The starting design is an 83-residue minibinder that rests a loop and its second helix against shikimate kinase from Lentibacillus. All structures and binding effects here are computed with a model, not measured.

Target: MRCIYLIGFMGSGKTTVAKETGQLLGWRVIDLDQEIEERFGRISDIFKRKGEHAFRCFESEVLEAVRGDDIIVSTGGGIVENKKNVDYMNYNGYVIHLQASFKEISKRLKNDTDRPLWNNGQKKQRELYTKRLSLYHQAAHFNLSTDCQTPEEIACQIAKLSKSFE

Starting binder: EEEEEEESSESDGERKELRKAIKRLVKKLMMEKLDNPNIEINVYNKTAVKKLKKMLKRHKDGKKYESLVKELIALLKEYLKSQ

A model of the two together, with the target as the first chain:
């Protein structure tokens, strides 16, 4: 089964890299956050009205609904918070961590007001990053540093790696 | 103080040397086999070694790297025992 799951912190470029990689390989591209929003409404509204626990349940439901071969999946930054998601991805495909430094993440997210877990102050931002980085390292089969690389360069590296999958 | 440092250094030194050996072998496999110097396989992930074995088996030079994979597995087993 050739299914690639991209994990990484918010702002690491998962969605763009998934699109570029899918174009190179002729694979389906699935954005789990978009799938959640299509089924359950805006993520910010889900957090506000139903809470994070409900969002994590929807996230797992959408993740497990993804089926087939030749799929690249961009995941939400918090998907690794639930170990069952990690176990599912590890069993069902290849997990690639797109690792961006905190500096790059902060730069990309400087004016983003639409991320409920990020907009809590700079100390909490670093705490979230550090916690998540440990979870990504545990969850991934492969780690790929994205600093100083374009989405196209990253996608080429993933596409090359995927020639050996299966 | 010095006794604790020596005892801790010896135990940490053995695990550190095992991690270095594992890292070198993984780098060799990734560089020479998969031509992906910017991607690191996480051999400490429970399914990663199985996937690595499948990936290398599909390569035309897969038998050449079979002994390297066996060596990697042996090093990982020794590392886990050193806990």
């Amino acid at each position: 089964m050739r299914c690639i799951y991209l994990i990484g912190f918010m702002g690491s470029g998962k969605t763009t890299v998934a699109k570029e990689t899918g174009q190179l390989l002729g694979w389906r591209v699935i954005d789990l956050d978009q799938e959640i929003e299509e089924r359950f409404g805006r993520i910010s509204d889900i957090f506000k009205r139903k809470g994070e626990h409900a969002f994590r349940c929807f996230e797992s439901e959408v993740l497990e609904a993804v089926r087939g071969d030749d799929i690249i999946v961009s995941t939400g930054g918090g998907i690794v918070e639930n170990k069952k998601n990690v176990d599912y991805m590890n069993y069902n495909g290849y997990v690639i961590h797109l690792q961006a430094s905190f500096k790059e993440i902060s730069k990309r997210l400087k004016n983003d007001t639409d991320r409920p877990l990020w907009n809590n102050g700079q100390k909490k931002q670093r705490e979230l990053y550090t916690k998540r980085l440990s979870l990504y390292h545990q969850a991934a089969h492969f780690n790929l540093s994205t600093d100083c690389q374009t989405p196209e360069e990253i996608a080429c590296q993933i596409a090359k790696l995927s020639k050996s999958f299966e | 103080e010095e006794e604790e440092e020596e005892e801790s250094s010896e135990s940490d030194g053995e695990r550190k040397e095992l991690r270095k050996a594992i890292k070198r072998l993984v780098k060799k496999l990734m560089m020479e086999k998969l031509d992906n110097p910017n991607i690191e396989i996480n051999v400490y992930n429970k399914t990663a070694v199985k996937k690595l074995k499948k990936m290398l088996k599909r390569h035309k030079d897969g038998k050449k790297y079979e002994s390297l994979v066996k060596e990697l597995i042996a090093l990982l087993k020794e590392y886990l025992k050193s806990q």

Below, residues numbered 90 or higher belong to the target, and the rest to the binder. In the binder's loop, Ile39 and Ile41 lie against target Phe142, while Glu40 and Asn42 pair backbones with the target strand at Asn143 and neighboring His141. From helix 2, Lys51 reaches Tyr94 and Met55 reaches Phe165. Each design is compared with the baseline, the best so far, and its swaps are kept only if it becomes the new baseline.

## Design 1

What follows from Ile39→Ala in the loop and Lys51→Leu in helix 2?

Prediction: Computed binding goes down sharply, and no reliable pose emerges. Alanine probably cannot fill Ile39's place among Phe142, Leu144, Gln157 and Leu161, while leucine cannot repeat Lys51's hydrogen bonds to the Asn90 and Gly93 backbones.

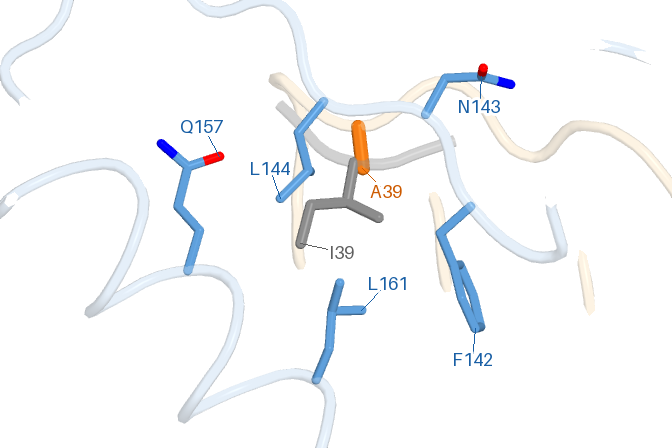
Ile39→Ala beside Phe142, Leu144 and Leu161, with the old side chain gray, the new one orange and target residues blue. The close-ups each come from a single predicted structure, whose polar contacts are dashed; the description keeps to bonds found in a majority of the models.

## Design 2

How do Val43→Pro in the loop and Met55→Ala in helix 2 fare?

Prediction: The calculation strongly disfavors them and cannot place the binder confidently. Val43 has no lasting target contact, but proline may distort the loop. Alanine probably gives up Met55's packing against Phe142, Ser164 and Phe165.

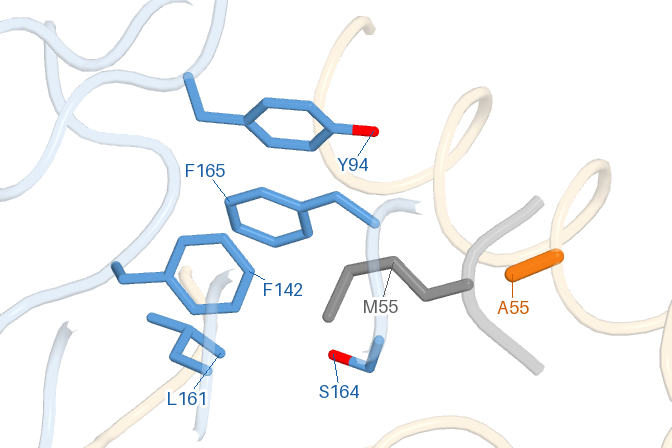
Met55→Ala near target Phe142, Ser164 and Phe165.

## Design 3

What about Asn36→Trp and Asn45→Leu in the loop, plus Lys51→Tyr?

Prediction: Predicted affinity is far lower, with no dependable pose. Asn36 only grazes the target, but Asn45 hydrogen-bonds to Asn90 and the backbone from Gln138 to Ala140. Leucine's side chain cannot do that, and tyrosine may fit Lys51's site poorly.

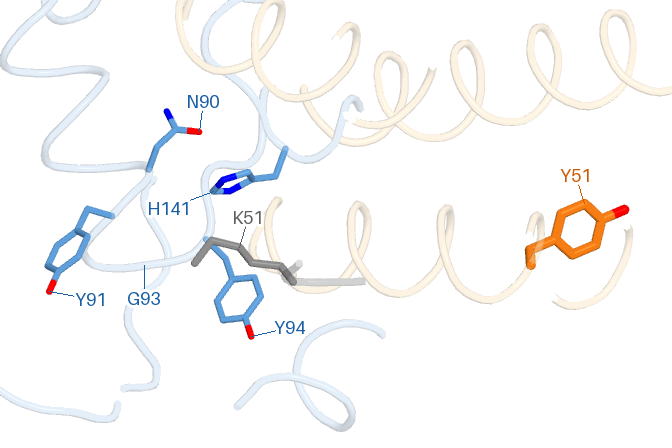
Lys51→Tyr laid onto the baseline pose, near target Asn90, Tyr94 and His141.

## Design 4

What do Lys51→Pro and Arg58→Asn do in helix 2?

Prediction: They are predicted to impair binding. Pro51 touches Tyr94, Phe142 and Phe165 but loses lysine's hydrogen bonds and may strain the helix. Asn58 bonds to the backbone of Ser164 and Glu166, whereas arginine bonds to that of Phe165.

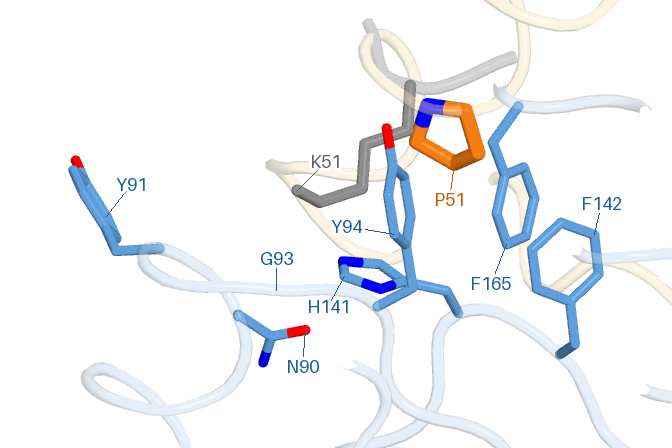
Lys51→Pro near target Tyr94, Phe142 and Phe165.

## Design 5

What happens with Asp35→Gly in the loop and Met55→Ile?

Prediction: Computed binding goes up, making this the baseline. Gly35 gives up a salt bridge and backbone hydrogen bond with Lys160, so these appear dispensable. Ile55 keeps Phe165 and trades Phe142 and Ser164 for Tyr94, while binder Met30 gains contact with Leu161. A branched hydrophobe may suit the two aromatic rings, though neither swap is tested alone.

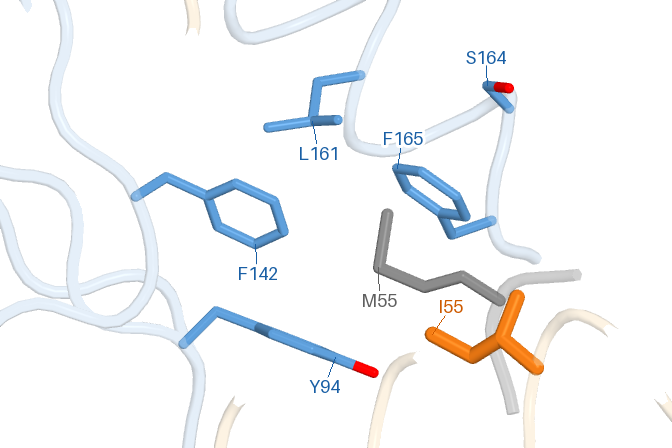
Met55→Ile near target Tyr94, Phe142 and Phe165.

## Design 6

How does the binder respond to Lys33→His in helix 1 and Asn36→Tyr?

Prediction: Its predicted affinity is lower. Tyr36 still rests on Gln157 but loses the hydrogen bond asparagine makes there, a plausible cost. His33 drops a faint contact with Ser164.

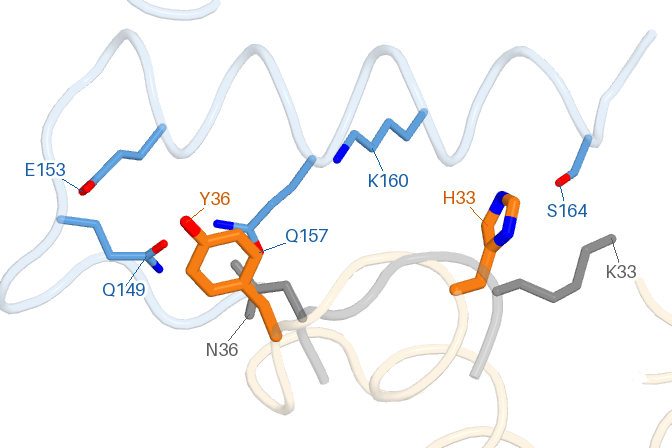
Asn36→Tyr and Lys33→His near target Gln157, Lys160 and Ser164.

## Design 7

What if Lys33→Leu and Leu34→Asn in helix 1 accompany Ile39→Arg?

Prediction: Computed binding drops steeply, leaving the pose uncertain. Arginine brings a charge to Ile39's largely hydrophobic site, where burial is probably costly. Leu34's contact with Lys160 may also suffer, whereas Lys33 has little contact to lose.

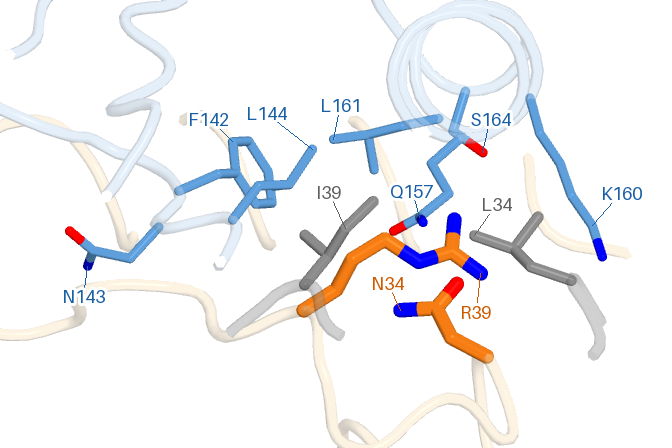
Ile39→Arg and Leu34→Asn near target Phe142, Leu144, Lys160 and Leu161.

## Design 8

What comes of Asn36→Ala with Thr47→Ser in helix 2?

Prediction: The pair is predicted to improve binding and joins the baseline. Where Thr47 only brushes the target, Ser47 hydrogen-bonds to His141 and the Asn90 backbone, perhaps because an unbranched side chain orients its hydroxyl more freely. Ala36 keeps contact with Gln157 without the hydrogen bond, and binder Pro37 and Asn38 gain contacts with Gln157 and Gln149, respectively. Either swap could be responsible.

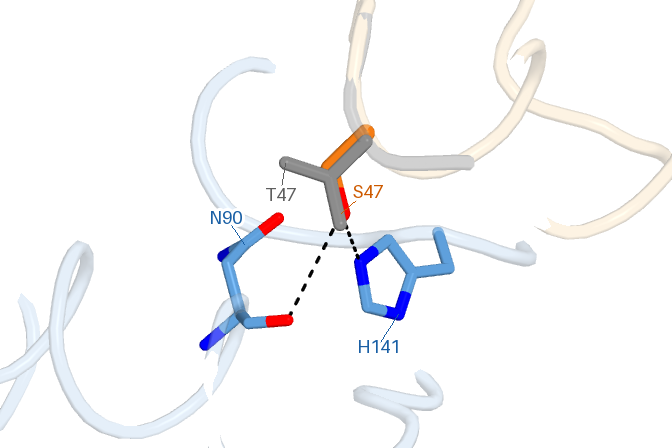
Thr47→Ser near target Asn90 and His141.

## Design 9

How do Ile39→Thr and Lys51→Arg compare with the baseline?

Prediction: They are disfavored by the calculation. The smaller, more polar Thr39 retains Phe142 but loses Leu144, Gln157 and Leu161. Arg51 adds a hydrogen bond to the Tyr91 backbone but leaves His141. The lost packing may outweigh the new bond.

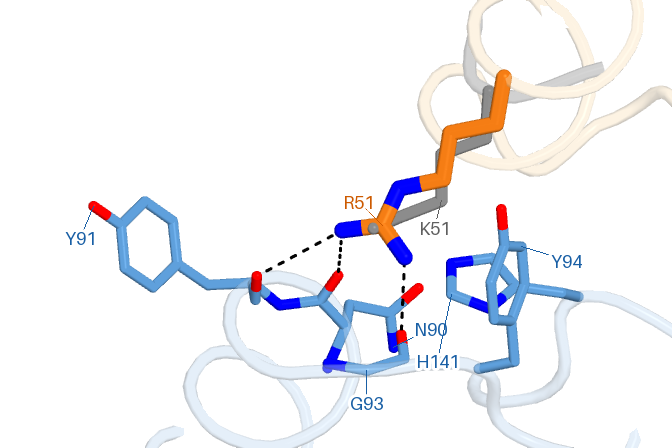
Lys51→Arg near target Tyr91, Tyr94 and His141.

## Design 10

What is the effect of Asn45→Asp with His59→Arg, just past helix 2?

Prediction: Predicted affinity is much lower, and the binder finds no settled position. Aspartate cannot donate hydrogen bonds, as Asn45 probably does to the Ala139 and Ala140 backbones. Replacing His59, which lies against Glu166, may also contribute.

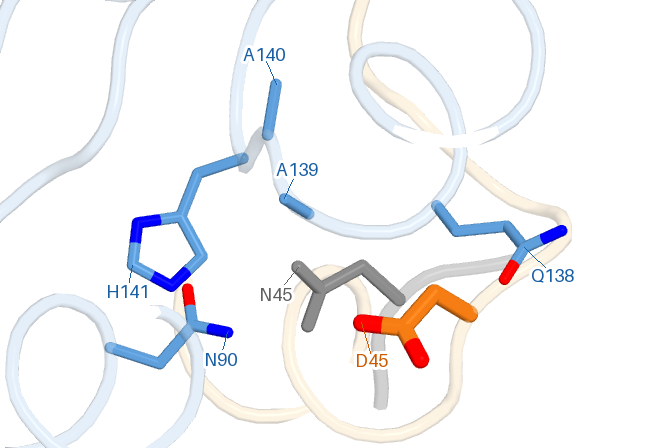
Asn45→Asp near target Asn90, Ala139 and Ala140.

## Design 11

What about Met30→Leu in helix 1, with Asn38→Gly and Ile41→Leu in the loop?

Prediction: Computed binding is about unchanged, so the baseline stays. Leu30 loses Phe142 and only skims Leu161, while Leu41 preserves contact with Phe142. Gly38 sheds asparagine's links to Ser145 and Gln149, keeping just a backbone hydrogen bond to Gln157. The contacts do not explain why these losses cost so little.

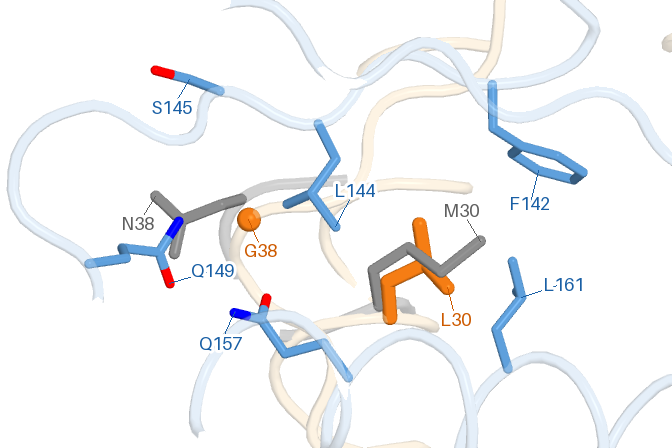
Asn38→Gly and Met30→Leu near target Phe142, Gln149, Gln157 and Leu161.

## Design 12

Where do the loop swaps Ile41→Thr, Asn42→Ser and Asn45→Leu lead?

Prediction: They are predicted to impair binding severely, and no trustworthy pose results. Threonine offers Phe142 less hydrophobic surface, serine may be too short for Asn42's bonds to the His137 and Ala140 backbones, and leucine lacks Asn45's amide. Their effects cannot be separated.

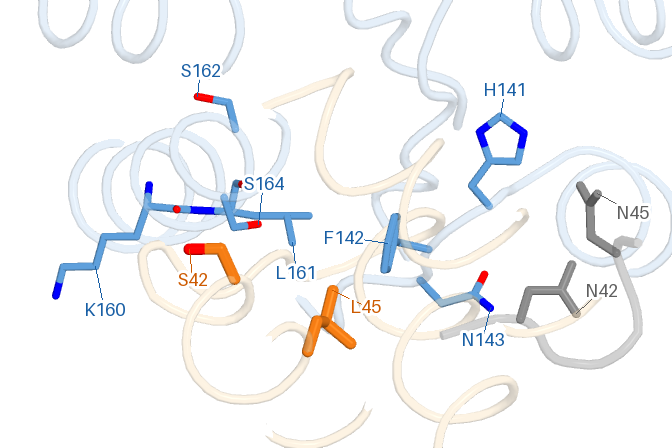
Asn42→Ser and Asn45→Leu laid onto the baseline pose, with target His141, Phe142 and Leu161 drawn.

## Design 13

What does Ser8→Pro in helix 1 do alongside Asn38→Gly?

Prediction: Predicted affinity stays roughly level, and neither swap is kept. Position 8 has no stable target contact before or after. Gly38 again retains only its backbone bond to Gln157, suggesting that asparagine's other contacts add little overall.

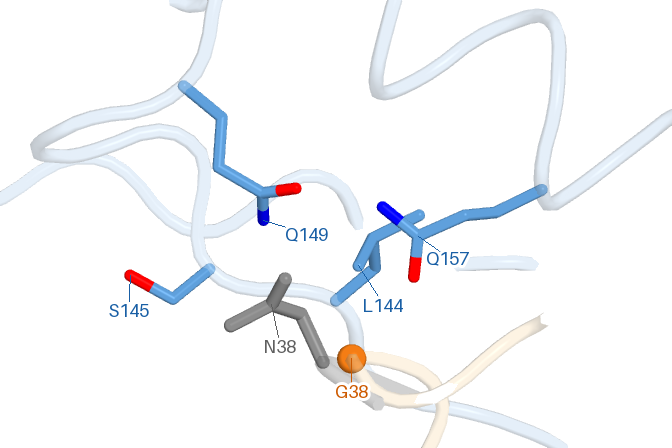
Asn38→Gly near target Ser145, Gln149 and Gln157.

## Design 14

How does Asn38→Tyr fare with Lys70→Ala in helix 3?

Prediction: Computed binding goes down. Tyr38 lies against Gln149 and Gln157 without any of asparagine's hydrogen bonds, and binder Pro37 loses Gln157. Position 70 has no steady contact either way. Since glycine is tolerated at 38, the ring may be disturbing the loop's backbone fit.

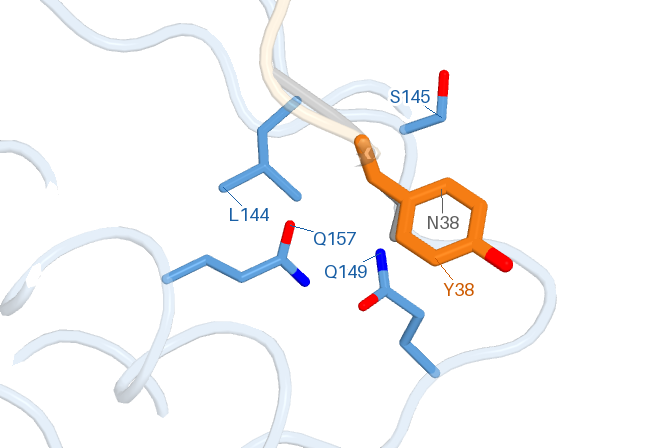
Asn38→Tyr near target Ser145, Gln149 and Gln157.

## Design 15

What happens when Leu34→Phe joins Asn38→Gly and Ile41→Leu?

Prediction: Predicted affinity is higher, and all three swaps enter the baseline. Phe34 meets Ser164, whereas leucine meets Leu161. Gly38 keeps its backbone bond to Gln157, and Leu41 stays on Phe142. The same loop swaps appear in the neutral Design 11, so the difference may lie in the broad aromatic ring, in retaining Met30, or both.

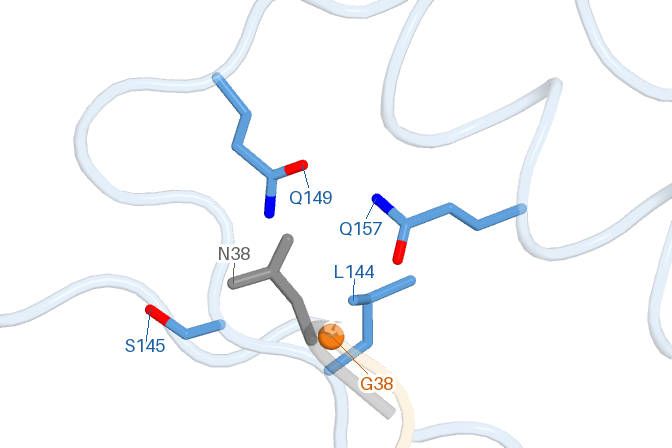
Asn38→Gly beside target Leu144, Gln149 and Gln157.

## Design 16

What follows from Leu41→Gln and Ile55→Thr?

Prediction: Computed binding falls a long way, with no convincing pose. Leu41 covers Phe142, and Ile55 lies against Tyr94 and Phe165. More polar side chains probably suit these aromatic surfaces poorly.

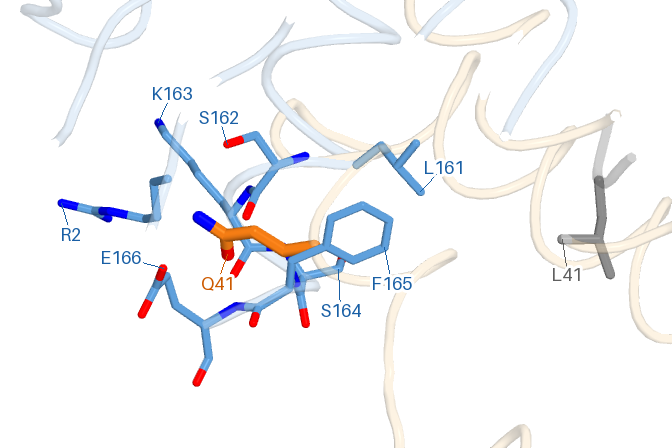
Leu41→Gln laid onto the baseline pose, with target Leu161, Ser164 and Phe165 drawn.

## Design 17

How do the loop swaps Pro37→Leu and Leu41→Tyr turn out?

Prediction: They are heavily disfavored by the calculation. Leu37 exchanges proline's packing on Gln157 for a backbone hydrogen bond. Tyr41 still touches Phe142, but binder Met30 no longer does. Crowding or a looser loop may matter, though the contacts hardly explain so large a drop.

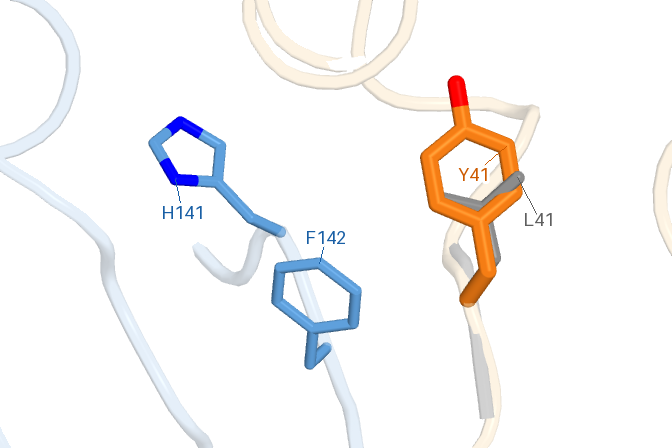
Leu41→Tyr near target His141 and Phe142.

## Design 18

What do Met30→Ile, Gly38→Arg and Ile55→Lys do together?

Prediction: They are predicted to impair binding greatly. Arg38 adds contacts with Leu144, Gln149 and the Asp147 backbone, but Ile30 loses Phe142 and scarcely reaches Leu161. Lys55 bonds to the Phe165 backbone yet leaves Tyr94. The additions apparently cannot offset lost hydrophobic packing and a charge beside the aromatic rings.

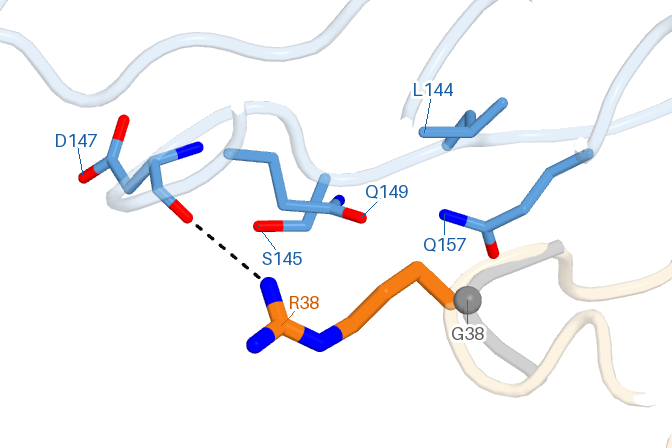
Gly38→Arg near target Leu144, Asp147, Gln149 and Gln157.

## What this target wants

Design 15 is the best overall, with predicted affinity far higher than at the start. It carries Leu34→Phe, Asp35→Gly, Asn36→Ala, Asn38→Gly, Ile41→Leu, Thr47→Ser and Met55→Ile.

Final binder: EEEEEEESSESDGERKELRKAIKRLVKKLMMEKFGAPGIELNVYNKSAVKKLKKILKRHKDGKKYESLVKELIALLKEYLKSQ

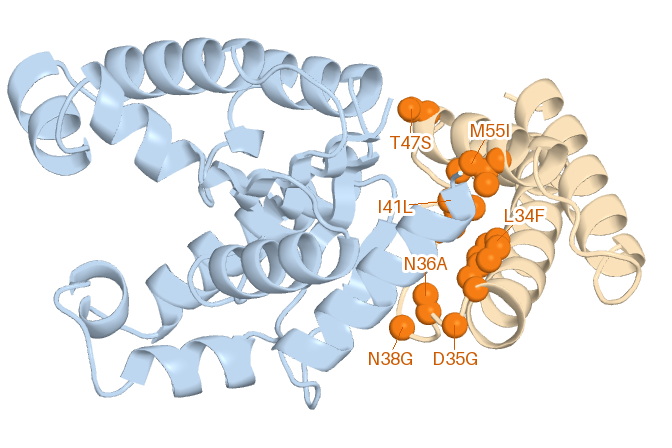
The final complex, with the target pale blue, the binder pale orange and side chains that differ from the start as orange spheres.

The predictions favor hydrophobic cover for target Phe142, Leu144, Leu161, Tyr94 and Phe165. The binder supplies it through Met30, Ile39, leucine or isoleucine at 41, and Ile55, with Phe34 nearby on Ser164. They also favor well-placed polar groups: backbone pairing at 40 and 42, asparagine amides at 42 and 45, a small hydroxyl at 47, and lysine at 51 lying along Tyr94 and His141. Small residues suffice at 35, 36 and 38.

Because the swaps come in groups, rules for single positions remain inferences. The calculation disfavors designs that shrink Ile39 or position 55, put polar or charged side chains at 39, 41 or 55, replace Asn45 or Lys51, or add bulky rings at 36, 38 or 41. Extra hydrogen bonds at the rim are not expected to make up for lost packing at the center.